# Replacements in a minibinder against a predicted thioesterase

The target is a predicted thioesterase from Gammaproteobacteria.

Target: MSHVNECPIRVYIEDTDAGGIVFYANYLRFMERGRTEWLRDLNLQQGELLAQGVQLVVSRLECRYLRPAMLDDPLVVETSVTACQRTRITFTQRVLKDGECLCEGQVHVACISADTQRPMRLPDHFQAAVAPSA

Starting binder: RPGEPTLTVEARNGISDSRLLEILERREVADRVQRALRERRPVSLVIDPGRLRSERALAAALADPDGAIRIIERR

The two are predicted to dock like this:
Amino acid sequence: MSHVNECPIRVYIEDTDAGGIVFYANYLRFMERGRTEWLRDLNLQQGELLAQGVQLVVSRLECRYLRPAMLDDPLVVETSVTACQRTRITFTQRVLKDGECLCEGQVHVACISADTQRPMRLPDHFQAAVAPSA
Amino acid sequence: RPGEPTLTVEARNGISDSRLLEILERREVADRVQRALRERRPVSLVIDPGRLRSERALAAALADPDGAIRIIERR
Repeated sequence: MSHVNECPIRVYIEDTDAGGIVFYANYLRFMERGRTEWLRDLNLQQGELLAQGVQLVVSRLECRYLRPAMLDDPLVVETSVTACQRTRITFTQRVLKDGECLCEGQVHVACISADTQRPMRLPDHFQAAVAPSA
Repeated sequence: RPGEPTLTVEARNGISDSRLLEILERREVADRVQRALRERRPVSLVIDPGRLRSERALAAALADPDGAIRIIERR
């Protein structure tokens, strides 16, 4: 069973458009927070990865917007890893309100070296932490 | 690789979440997706950021239904 993070998000007025619903791109901000917290649960802090010259970049995004979230909504970003390769990870994420899925995404992330800007292997402890068989 | 623009290398492997969000705030994408949300119509967004290295490339991607930015609207 792969690790799942549930990241609580409160919709603030800054997250919404003039019509009072969340601006679509802000779901990706919420999802990024979810991925950050997923890594933190496994003692993988983004600041430390960056200091080690490990950058995580989005190589492909697939996002399905189902229903709008509104101002003051209490949301949960559900994050898990559904594929893990040596240099790439696929996160599957859902934005939920009271268990109802408002937005779902697959975020393909590539691991690159800050020094060379080339694909690099995920650090060994990181791969062990994200492997689904663990 | 000497002489290769930094943006080109980064775009080939992907882009940061911050850069992705900057692209998604463009009206050419935002107006279509946000309208579908207001009308409660499902909409899907598929992005291959490795092909988004310049403003010209972004304009071309928006014009090509099979390009680096695809907006798929359901009934």

All structures and binding outcomes here are computed, and none has been measured.

## V33->I

How would a binder carrying V33->I fare against the reference, the best design so far? Likely on par, so the starting design stays.

Either side chain, on the binder's second helix, rests against target Y24 and Y65. The extra carbon fits but finds no new partner.

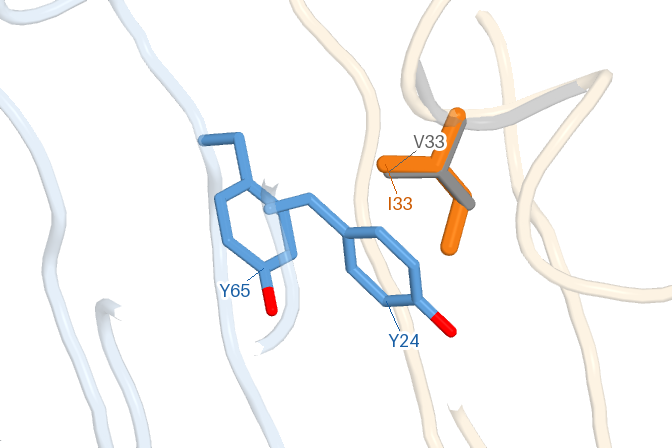
V33->I beside target Y24 and Y65, with the old side chain gray, the new orange and target residues blue. Throughout, dashed lines are the polar contacts of just the one model drawn; the description keeps to bonds found in a majority of the models.

## G14->L, V29->M and A30->L

How do these replacements alter the interaction? It is predicted to be greatly diminished.

In the second helix, M29 largely loses valine's contact with target Y24, while L30 still meets F23 and Y24. Loop residue L14 only grazes the target. Losing glycine's flexibility may hurt, but no replacement is isolated.

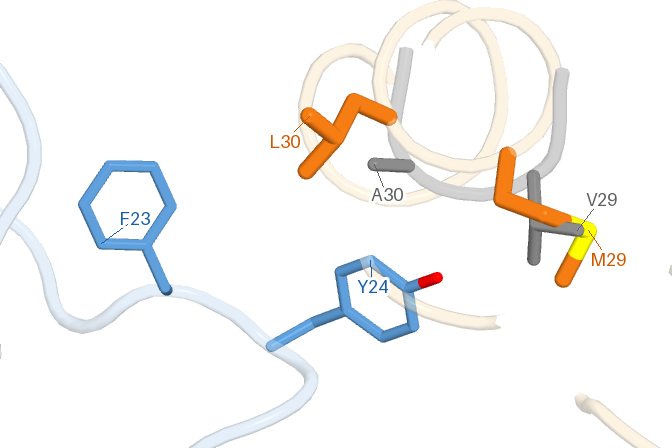
A30->L and V29->M beside target F23 and Y24.

## N13->F, I23->V and E25->P

What is the likely effect of these three? No real change in predicted binding.

Loop residue 13 leaves target I112, Q117 and P119. In the first helix, P25 forfeits the salt bridge to target R29, and position 23 remains out of contact. The binder shifts, and new contacts from its R53 and E55 may compensate.

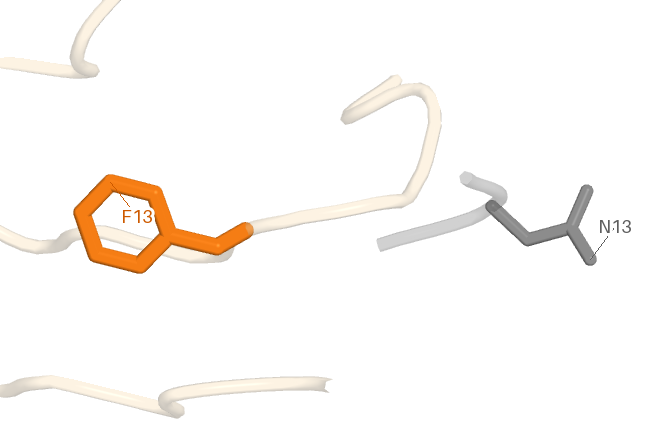
N13->F, with the old binder overlaid on the new pose.

## R41->Y

Would R41->Y make this a poorer binder? Yes, by prediction.

The loop arginine has no lasting partner, whereas tyrosine lies against target residues Y65 through P68. However, the binder shifts, and its V29 and A30 lose target Y24, which may outweigh the added packing.

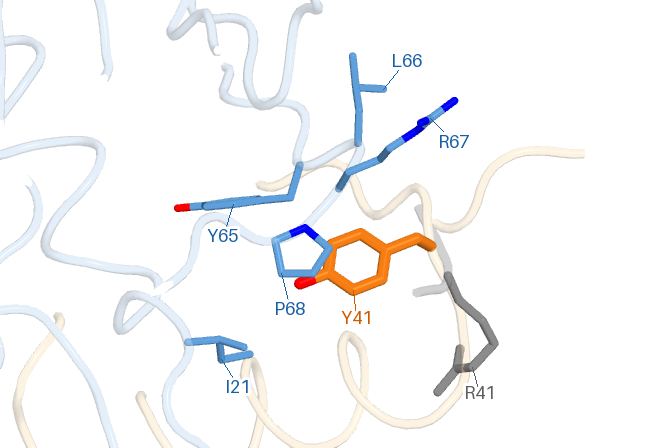
R41->Y beside target Y65, L66, R67 and P68.

## I15->H

Which binds more strongly, I15->H or the reference? The reference is predicted to.

Loop residue I15 makes a backbone hydrogen bond with target V58. Histidine loses it, and binder D17 loses its salt bridge to target R35. Branched isoleucine may better favor the extended backbone needed for pairing.

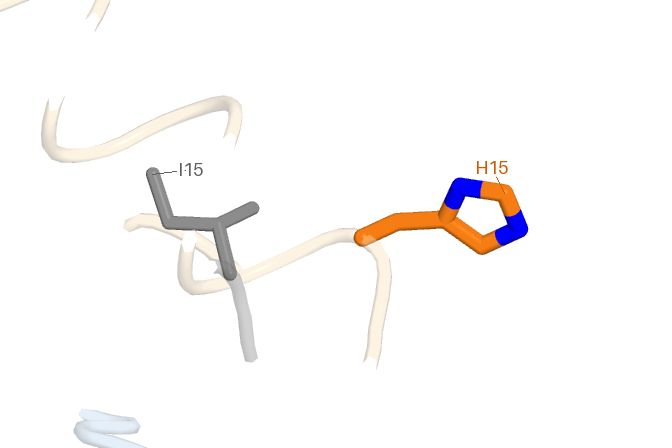
I15->H, with the old binder overlaid on the new pose.

## R38->A

Is R38->A one to keep, cut or shrug at? Shrug: predicted binding is flat, and the reference stays.

Alanine removes the second helix's salt bridge to target D17 and most of its contact with target I21, suggesting that both are dispensable here.

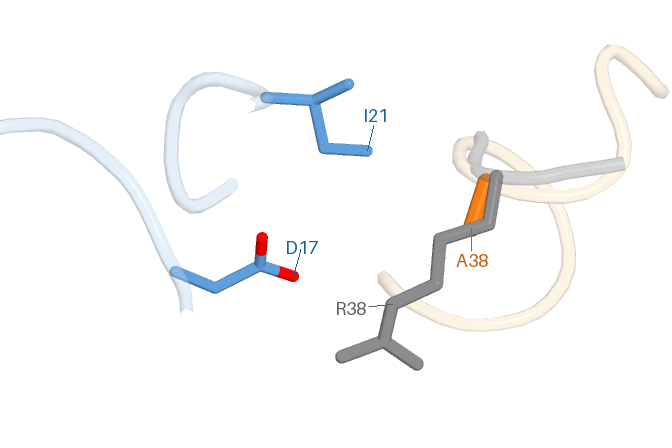
R38->A beside target D17 and I21.

## R1->S

How would the binder fare with R1->S? Likely on par with the reference.

Neither residue settles against the target from this end of the chain, so the lost charge appears unimportant.

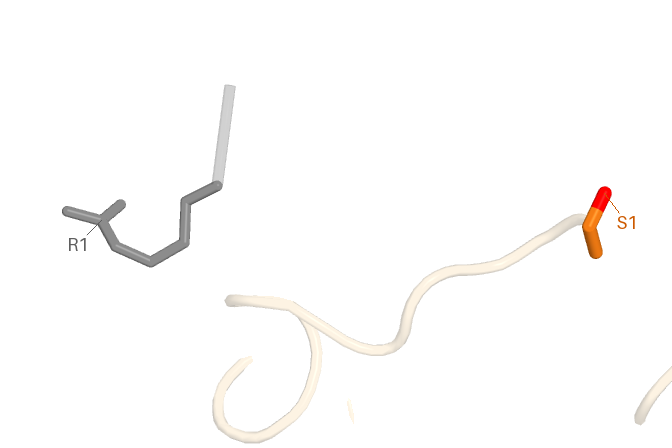
R1->S, with the old binder overlaid on the new pose.

## L24->S

What does L24->S do to the interaction? It is predicted to weaken sharply.

From the first helix, leucine nestles against target Y24 and L28, and its backbone hydrogen-bonds to that tyrosine. Serine keeps none of this, and is probably too small and polar for the hydrophobic patch.

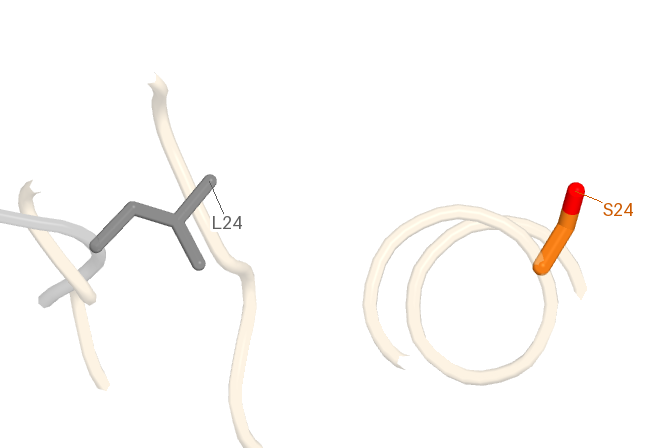
L24->S, with the old binder overlaid on the new pose.

## N13->T, L45->M and R74->Q

What effect should these replacements have? Likely no real change.

T13 trades a hydrogen bond with target Q117 for contact with A110. On the second strand, M45 preserves leucine's hydrophobic contacts with target Y24 and Y65 and its backbone pairing with C63. Near the binder's end, Q74 merely brushes target R64.

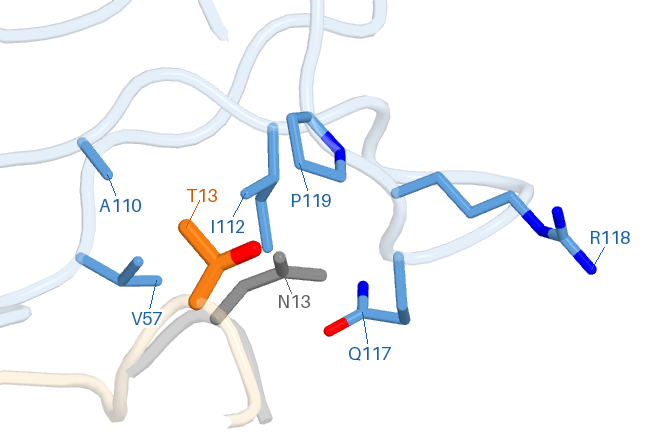
N13->T beside target A110, I112, Q117 and P119.

## I15->Q

Suppose I15->Q were present: would binding suffer? Yes, it is expected to.

Like histidine, glutamine loses the backbone bond to target V58, and binder E25 also loses target R29. Both results suggest that this loop position prefers a branched hydrophobic residue.

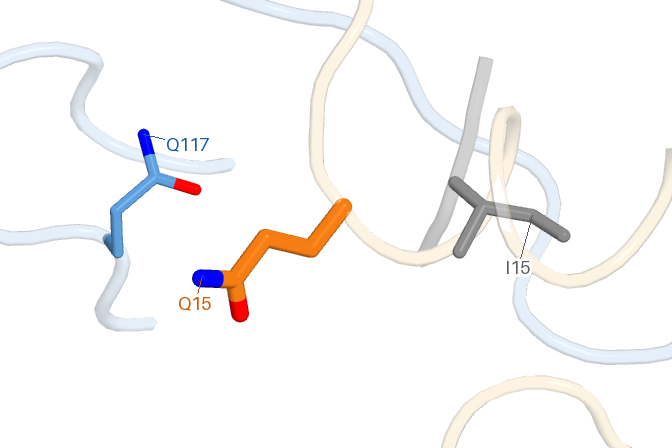
I15->Q near target Q117, with the old binder overlaid on the new pose.

## R1->Q

Which is stronger, R1->Q or the reference? Neither; their predicted binding looks equivalent.

Glutamine, like arginine and serine, finds no stable target partner at the binder's terminus.

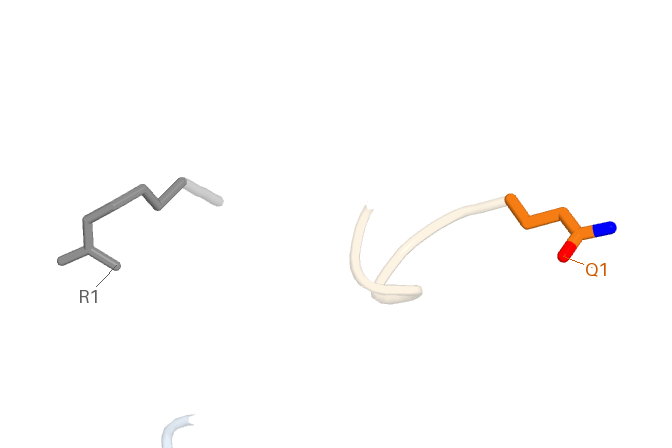
R1->Q, with the old binder overlaid on the new pose.

## D48->N

What is the call on D48->N: keep, cut or indifferent? Cut; predicted binding worsens.

On the second strand, aspartate forms a salt bridge with target R60. Similarly sized asparagine still touches and hydrogen-bonds to it, so the missing negative charge is the probable cause.

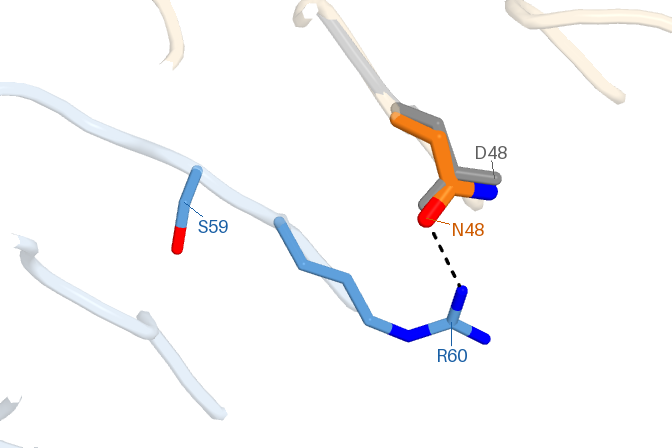
D48->N beside target S59 and R60.

## V29->I, V33->I and P49->V

How would a binder carrying all three fare? Likely better, and it becomes the reference.

Unlike proline, valine has a backbone NH, and loop residue V49 gains a backbone hydrogen bond with target S59. I29 only skims target Y24, while I33 retains Y24 and Y65. The new bond is a plausible explanation, but only V33->I has been tried alone, with no clear effect.

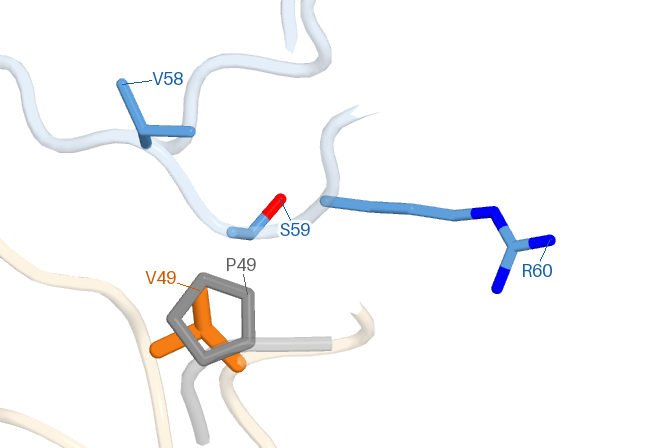
P49->V beside target V58, S59 and R60.

## R40->Y

How does adding R40->Y alter the interaction? It is predicted to be enhanced, and this design becomes the reference.

The loop arginine touches target P68 but sits near positively charged R67. Tyrosine makes no lasting contact, so relief of repulsion may contribute.

The pose also shifts. The binder's first strand takes over from its second in pairing with the target strand, and binder E4 gains a salt bridge to target R64. The benefit may therefore be indirect.

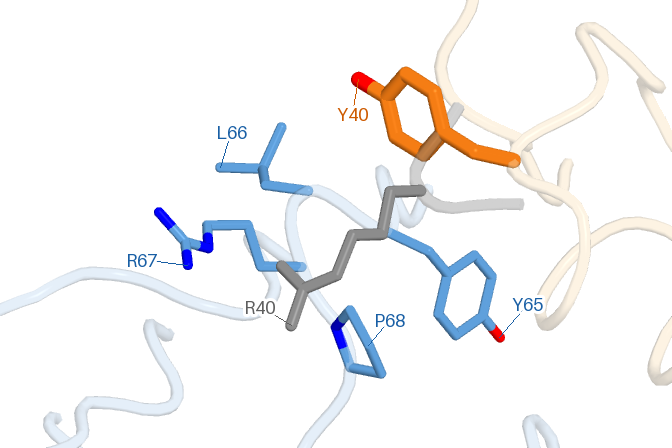
R40->Y with target Y65, L66, R67 and P68.

## V9->F, L21->Y and L24->M

What is the likely effect of this trio? A large loss in predicted binding.

On the first strand, F9 keeps its backbone bond to target L61. In the first helix, Y21 exchanges target A25 for L28, and M24 adds both. Elsewhere, binder E4, P5 and A11 lose packing. Bulkier residues may unseat the first strand, though their separate effects are unknown.

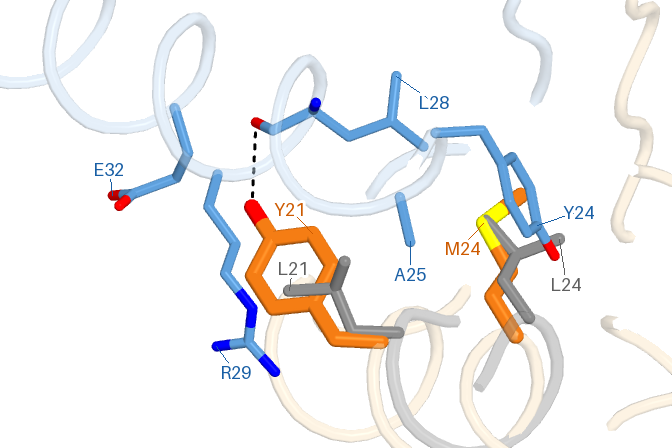
L24->M and L21->Y beside target Y24, A25, L28 and R29.

## G14->M, E25->D and R38->H

Would these replacements make a poorer binder? Yes, a far poorer one in the prediction.

M14 has no stable target contact, the shorter D25 scarcely reaches target R29, and H38 exchanges the salt bridge with target D17 for a hydrogen bond. The pose moves back toward second-strand pairing. Both trials replacing G14 fare badly, but neither isolates it.

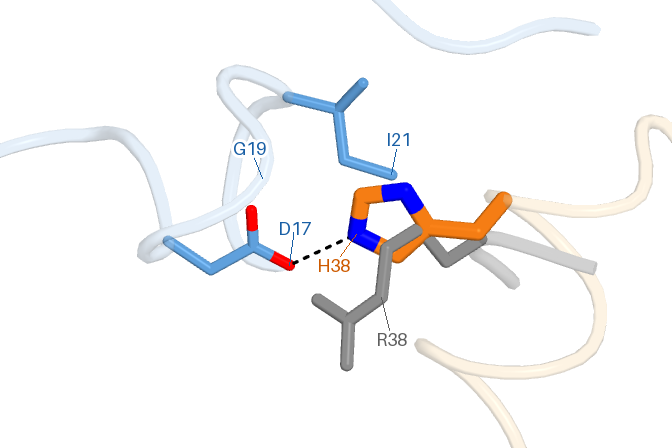
R38->H beside target D17, G19 and I21.

## E10->I, E28->D and V49->A

Which binds more strongly, this variant or the reference? They are predicted to be equivalent, so the reference stays.

I10 gives up the first strand's salt bridge to target R60, and the contacts do not explain why this is tolerated. Binder positions 28 and 49 have no lasting target partners in this pose, before or after.

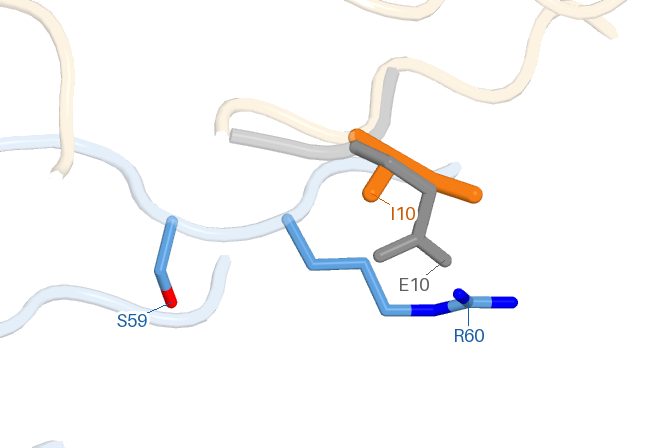
E10->I beside target S59 and R60.

## What this target wants from a binder

The best design carries V29->I, V33->I, R40->Y and P49->V. It is predicted to bind far better than the start, with a confidently modelled interface.

Final binder: RPGEPTLTVEARNGISDSRLLEILERREIADRIQRALREYRPVSLVIDVGRLRSERALAAALADPDGAIRIIERR

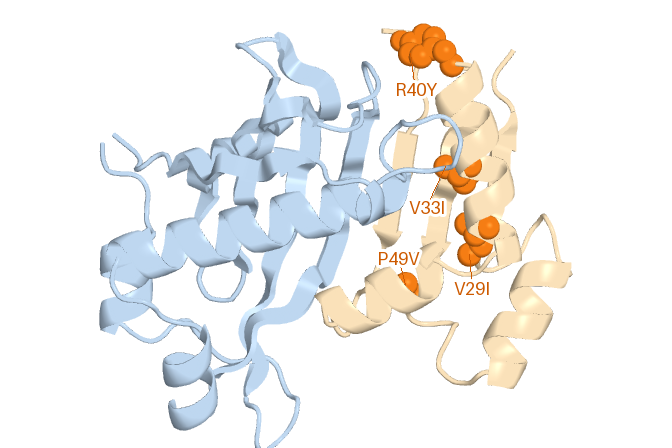
The final complex, with the target pale blue, the binder pale orange and side chains changed from the start as orange spheres.

The predictions favor backbone pairing along the target's strand, with binder P5, L7, V9, A11 and I15 bonding to target Y65, C63, L61, S59 and V58, respectively. They also favor hydrophobic cover for target Y24, supplied by binder L24, I33, L37 and L45. The clearest single-replacement evidence supports leucine at 24 and isoleucine at 15.

Around this core, acidic binder residues E4, E10, D17 and E25 meet target R64, R60, R35 and R29, while binder Q34 hydrogen-bonds to target D17 and the backbone of V22 and Y24. Salt bridges appear unequal: binder D48's matters in the starting pose, whereas those from E10 and R38 seem expendable. An uncharged tyrosine is favored over arginine at binder position 40.

The predictions argue against polar residues at binder position 15, serine at 24 and tyrosine at 41. Less certainly, they discourage replacing G14 or adding aromatic bulk at 9 and 21.